Biochemist: The target is a DUF192 domain-containing protein from Alloalcanivorax marinus, possibly just one domain of it, and the binder is a nanobody.

Target: MGDPQRPVRVEVASTPEQRARGLMERDRLAADAGMLFRFDPPAPAEQGFYMYRTRIPLDIAFLDADGRILDIQTMTPCDSRVAVLCRVYRPGQGYHQALEVNAGYFQRHGIRPGDRVHPARGDTCR

Starting nanobody: EVQLVESGGGLVQPGGSLRLSCAASGRTSSFNYMGWYRQAPGKGRELVAGIDIRDGGTGYADSVKGRFTISRDNAKNTLYLQMNSLRPEDTAVYYCAFLNVDPHVYNPNALKYWGQGTLVTVSS

Predicted structure:
Amino acid sequence: MGDPQRPVRVEVASTPEQRARGLMERDRLAADAGMLFRFDPPAPAEQGFYMYRTRIPLDIAFLDADGRILDIQTMTPCDSRVAVLCRVYRPGQGYHQALEVNAGYFQRHGIRPGDRVHPARGDTCR
Amino acid sequence: EVQLVESGGGLVQPGGSLRLSCAASGRTSSFNYMGWYRQAPGKGRELVAGIDIRDGGTGYADSVKGRFTISRDNAKNTLYLQMNSLRPEDTAVYYCAFLNVDPHVYNPNALKYWGQGTLVTVSS
């Protein structure tokens, strides 16, 4: 993840049901853990993420097909009882993947747009 | 197939009240959210109020909190919007909508049904 010594252990969300669940209703996420969202076909620029029922703040990196980071945003929990009233976090361009991690993770490790997320082995990304 | 018909719009003075109704017919069981949206001339539609059908939770845009109340009558298959303390800025065509919403991934192409709209004008 920009730092070659810091792999991220990810759960992969590839199905509509896995993506809809996301990291909702978790009280914590381990420091080097995350969730990788995959979209086939690719997500259009207008598609984004809600923080509905997400209890912890997260960073999100939007990725192209090759794992290049297109945009990074910090997302805060939404306390609305109705998802459609939550803020939508979107990069403003099409993307193939998104990686959610604990808030502050990308800044702490010096990871910026243009850096590349590489699959390592199994459910780990670098 | 779902049909949505709004009613209750009209001309009202600032500070006044209106109650909008949305009558639904057809197959409504596949939707997980109902809502009221509004569209002022030359602007996009914005969400005003919504109900999550699963738990009955309600939510409101900041611009209408404390003034508008969304409710439903399941027996009549009808959605309501009580609008109090109306302001000129509330002038718009109001639409009800039934939605199938992914709670984590916003999809602009997700299934939505709209009514034809009802005009609310708030003016002296």

Where does it sit?

Structural biologist: Numbering each chain sequentially, its CDR3 lies along the target's E46 to Y52 loop, beside helical A20 and strand residues F37, F39 and E100. CDR1 and the framework meet the target's V82 to L85. All structures here are predicted, and the verdicts on binding are computed from them rather than measured.

Biochemist: What does H104R do in CDR3?

Structural biologist: The histidine contacts the target's A20, G22, F37 and F49 and hydrogen-bonds to E100 and the Y50 backbone. The change is predicted to be helpful, giving a new best design so far. Arginine keeps A20 and the Y50 bonds, trades the other packing for M24, and forms a salt bridge with E100. That charge pairing probably explains the gain.

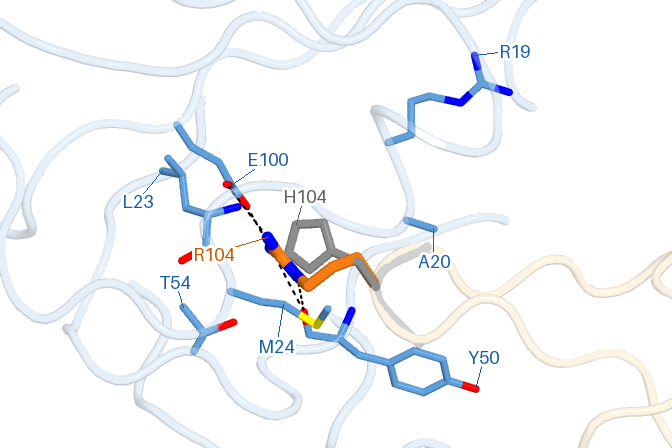
H104R near target M24, Y50 and E100, with the old side chain gray, the new orange and target residues blue. In every panel, a dashed line is a polar contact in that particular model; the text follows the consensus of the predictions, so the two can differ.

Biochemist: How about G57D/G59Q/Y106D?

Structural biologist: Both CDR2 glycines only graze the target near V82, while Y106 rests against target E46, Y50 and V88 and makes a backbone bond with G48. This variant is predicted to be severely damaging and is dropped. It has no reliable pose, so contacts cannot explain why, though replacing a ring with a negative charge near E46 is a plausible contributor.

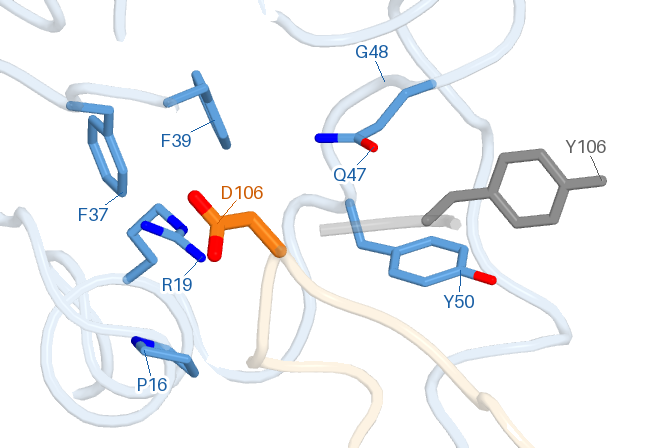
Y106D laid onto the earlier design's pose, near target Q47, G48 and Y50.

Biochemist: And V105I?

Structural biologist: The valine nestles against target F39, Q47 and F49. Isoleucine is predicted to be harmless, with no clear gain, so valine stays. It meets the same residues, suggesting room for an extra methylene.

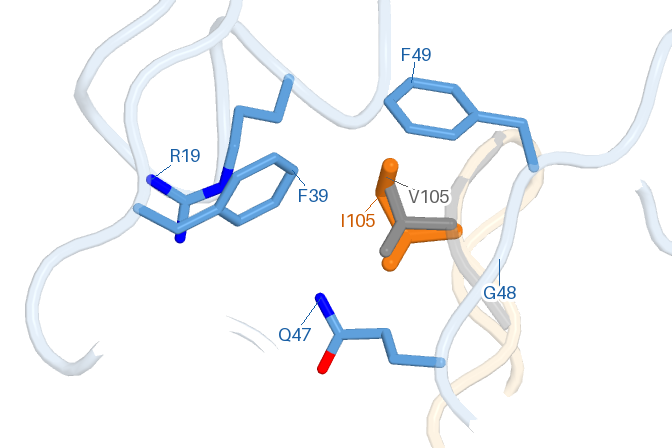
V105I beside target F39, Q47 and F49.

Biochemist: What happens with S30G/D52N/T58I?

Structural biologist: In CDR1, S30 has no lasting contact. In CDR2, D52 and T58 brush target R81 and V82, and D52 also skims Y52. The combination is predicted to be advantageous and is carried forward. N52 now hydrogen-bonds to target Y52, and the binder's Y33 exchanges its V84 contact for a bond to the A83 backbone. Those bonds may help, but no change is isolated.

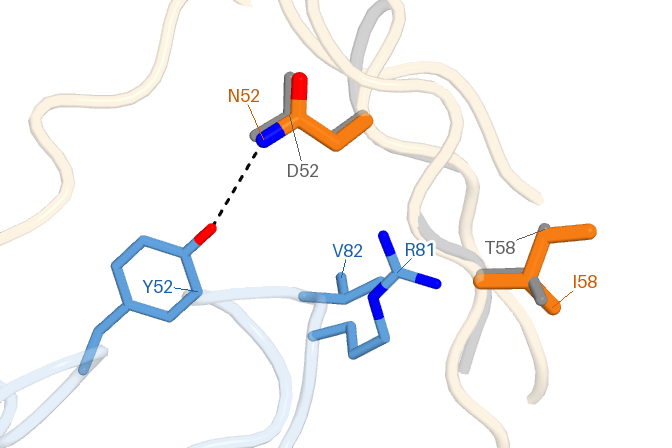
D52N and T58I with target Y52, R81 and V82.

Biochemist: Within CDR3, what about D102S/V105I/N107S?

Structural biologist: D102 leans on target A20, V105 sits against F39, Q47 and F49, and N107 grazes Q47. The set is predicted to be tolerated, leaving the best design so far unchanged. Isoleucine adds target R19, while both serines make only faint contact. The aspartate seems dispensable.

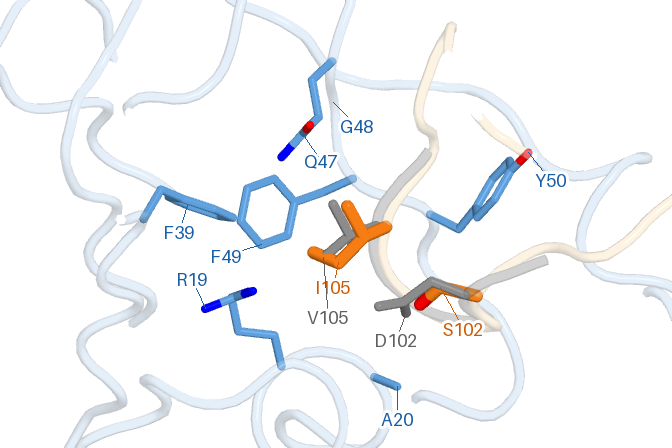
V105I and D102S near target R19, A20 and F49.

Biochemist: Take Y33V/G57L/D102E.

Structural biologist: Y33 contacts target V82 and bonds to the A83 backbone, G57 skims R81 and V82, and D102 meets A20. These changes are predicted to be harmful and are not kept. V33 holds V82 without the bond, L57 reaches R81, and E102 leaves A20. The binder's L99 gains V84, but its V105 loses F39. A disturbed CDR3 fit could be responsible, though the cause is unresolved.

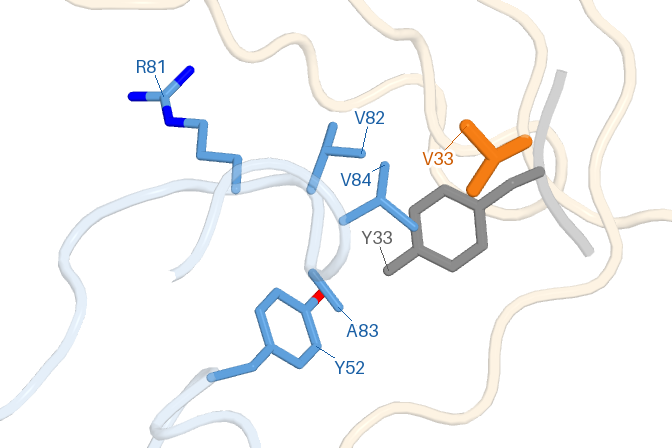
Y33V near target V82, A83 and V84.

Biochemist: How does I51L/I58L/R104N/V105D fare?

Structural biologist: Both CDR2 isoleucines lie at the fringe near target V82, whereas R104 pairs with E100 and V105 contacts F39, Q47 and F49. The variant is predicted to be very harmful and is discarded. No dependable pose emerges. Removing the positive charge and putting a carboxylate beside phenylalanines are both suspects.

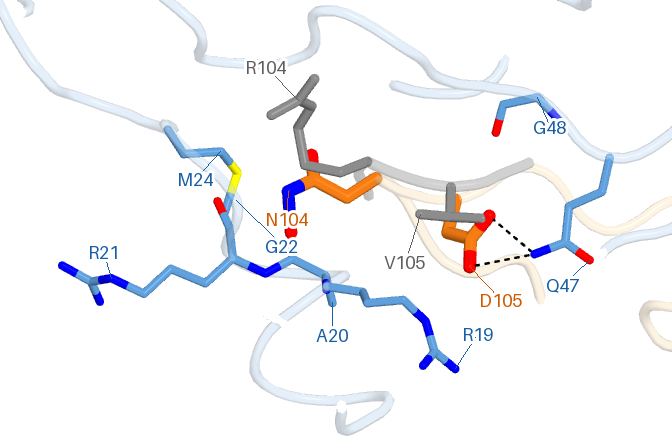
R104N and V105D near target R19, A20 and Q47.

Biochemist: And R104T alone?

Structural biologist: Arginine touches target A20 and M24, bonds to the Y50 backbone and pairs with E100. Threonine is predicted to be damaging, so arginine remains. It keeps the backbone pairing with Y50, contacts F37 and F49 and bonds to the A20 backbone, but loses E100 and M24. It is probably too short, and it lacks the charge.

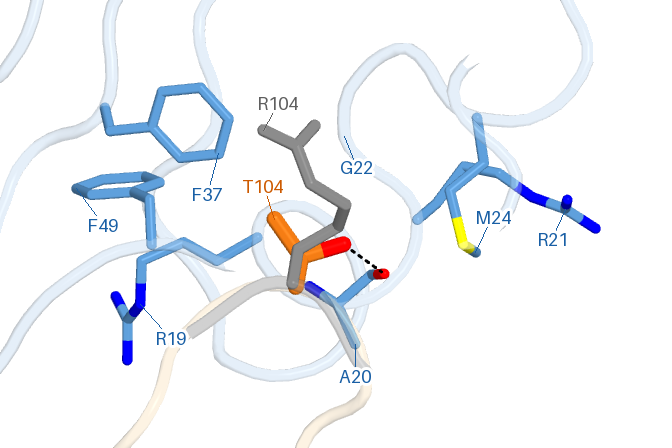
R104T among target A20, M24, F37 and F49.

Biochemist: What about Y33V/V105I?

Structural biologist: Y33 has its target V82 contact and A83 bond, and V105 has F39, Q47 and F49. This pair is predicted to be helpful and becomes the best design so far. Both new residues keep those packing partners, and the A83 bond disappears, so contacts don't explain the gain. V105I made little difference earlier, which points toward Y33V without proving it.

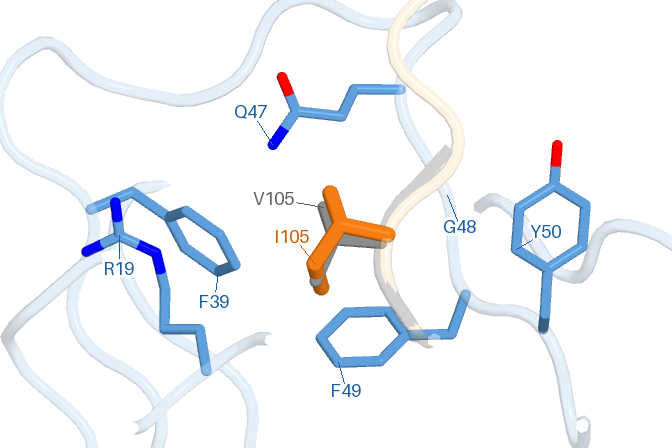
V105I near target F39, Q47 and F49.

Biochemist: Now I53T/N100V/D102S/N107D?

Structural biologist: The binder's I53 and N100 have no persistent contact, D102 meets target A20, and N107 brushes Q47. Together the changes are predicted to be advantageous, and all are kept. None of the new residues makes firm contact, although I105 now reaches target R19. The effect may be indirect, through loop shape.

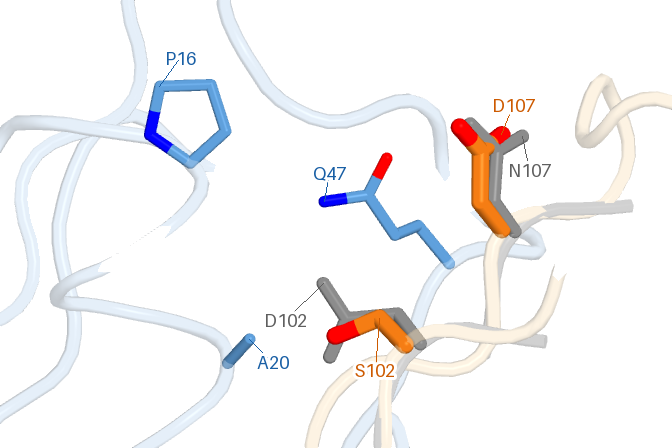
D102S and N107D with target P16, A20 and Q47.

Biochemist: What follows from N52P/Y106L?

Structural biologist: N52 hydrogen-bonds to target Y52, and Y106 lies against E46, Y50 and V88 with its backbone bonded to G48. The pair is predicted to be highly damaging and is set aside. Proline loses the Y52 bond, leucine loses only E46, and the binder's V33 slips off V82. Proline may distort CDR2, and leucine offers less surface than a ring; either could matter.

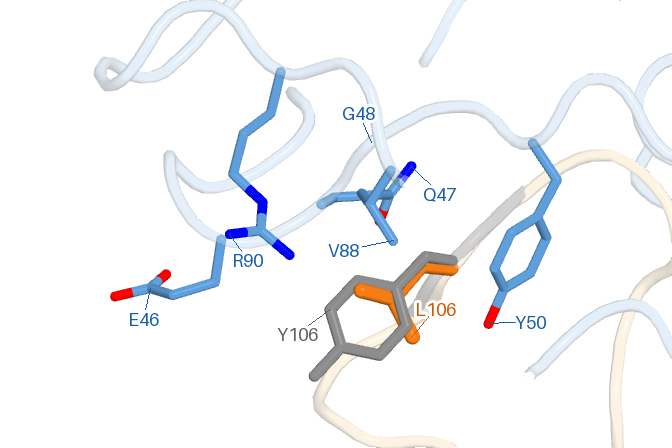
Y106L near target E46, G48, Y50 and V88.

Biochemist: And I58N/R104H?

Structural biologist: I58 skims target R81 and V82, while R104 engages A20, M24, Y50 and E100. The variant is predicted to be harmful, so both residues stay. N58 remains peripheral, and histidine regains its original contacts, with a hydrogen bond to E100 replacing the salt bridge. That fits a preference for arginine, although I58N may contribute.

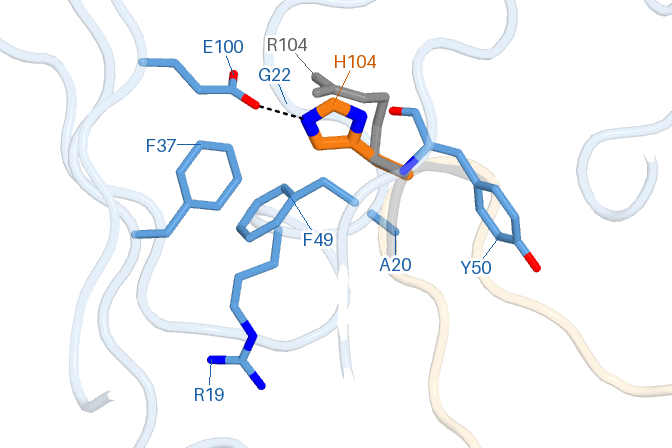
R104H among target F37, F49, Y50 and E100.

Biochemist: What about G50Y/P103Y?

Structural biologist: The binder's G50, in CDR2, grazes target V82, and P103 fits against A20, M24 and Y52. The tyrosines are predicted to be strongly harmful and are not adopted. The new binder Y50 reaches target V82 and V84, while framework L47 loses V84. Y103 loses A20, whose backbone now bonds to R104. Bulky rings may crowd out a close fit.

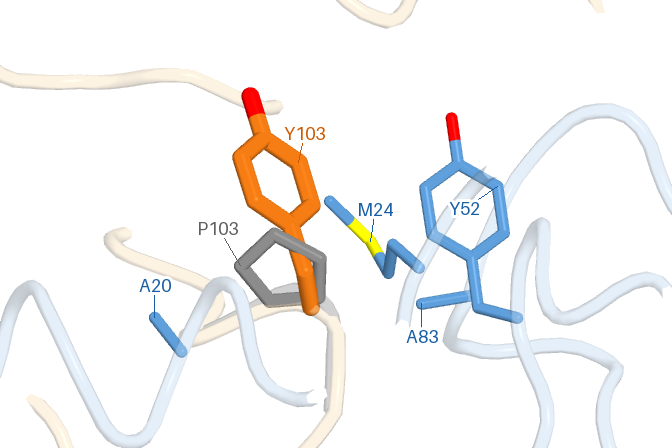
P103Y near target A20, M24 and Y52.

Biochemist: How about I51F/P103Q/I105L?

Structural biologist: I51 brushes target V82, P103 contacts A20, M24 and Y52, and I105 meets R19, F39, Q47 and F49. This variant is predicted to be damaging and is left behind. F51 stays marginal, Q103 loses A20, L105 loses Q47, and R104 again bonds to the A20 backbone. Proline may hold the loop in shape, but its replacement is never isolated.

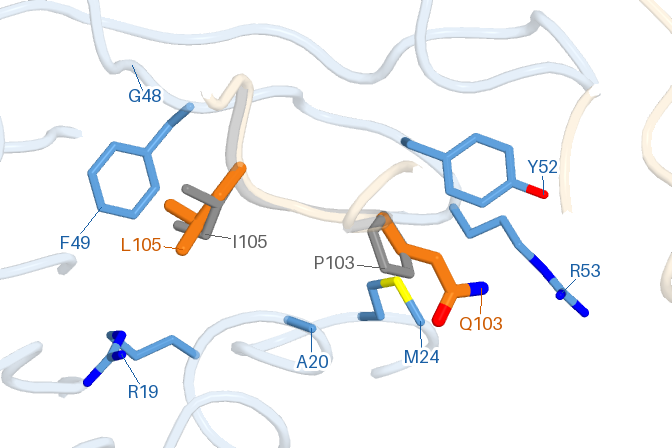
I105L and P103Q near target A20, M24, F49 and Y52.

Biochemist: And V33I?

Structural biologist: The valine rests against target V82. Isoleucine is predicted to be harmless but no better, so valine stays. It makes the same contact, and the extra carbon apparently adds little.

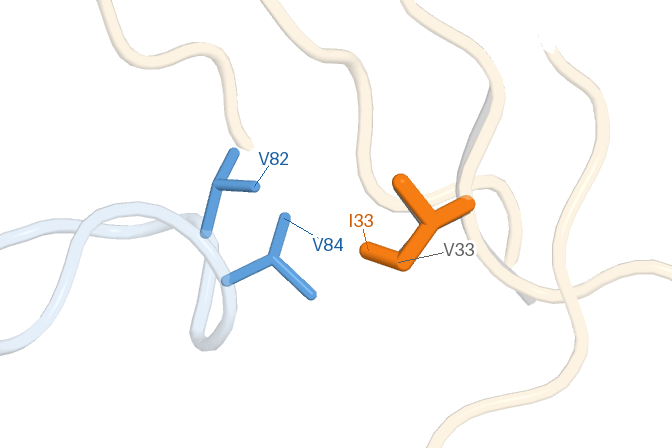
V33I beside target V82 and V84.

Biochemist: Which design comes out best overall?

Structural biologist: The one combining S30G/Y33V/D52N/I53T/T58I/N100V/D102S/H104R/V105I/N107D. It is predicted to bind far better than the start, with a confidently modelled interface.

Its sequence: EVQLVESGGGLVQPGGSLRLSCAASGRTSGFNVMGWYRQAPGKGRELVAGINTRDGGIGYADSVKGRFTISRDNAKNTLYLQMNSLRPEDTAVYYCAFLVVSPRIYDPNALKYWGQGTLVTVSS

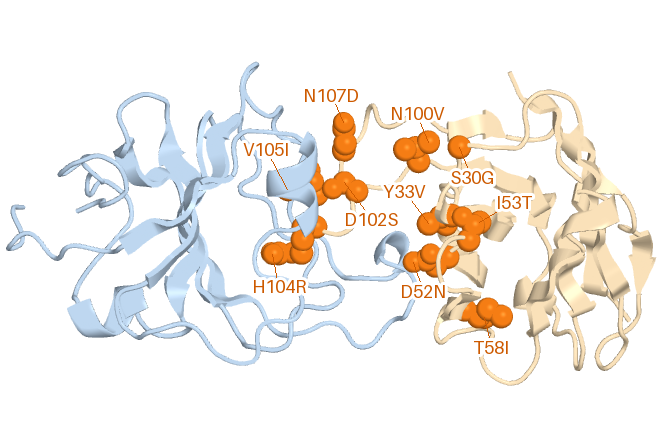
The whole final complex, with the target pale blue, the binder pale orange and side chains differing from the start as orange spheres.

Biochemist: So what does this target want from a binder?

Structural biologist: The predictions favor a CDR3 whose backbone pairs with target G48 and Y50, through binder positions 106 and 104. The clearest preference is arginine at 104, reaching target E100. Around it they favor proline at 103 against A20, M24 and Y52, valine or isoleucine at 105 against F39 and F49, and tyrosine at 106 against E46, Y50 and V88, with P108 beside E46 and Q47.

The target's V82, V84 and L85 suit aliphatic partners: valine or isoleucine at binder position 33, plus L47, L99 and V101. Asparagine at 52 supplies a hydrogen bond to target Y52.

The predictions argue against shorter, uncharged residues at 104. Less certainly, since these changes came in groups, they disfavor aspartate at 105 or 106, leucine at 106, proline at 52, a bulky ring at 50 and replacing the proline at 103.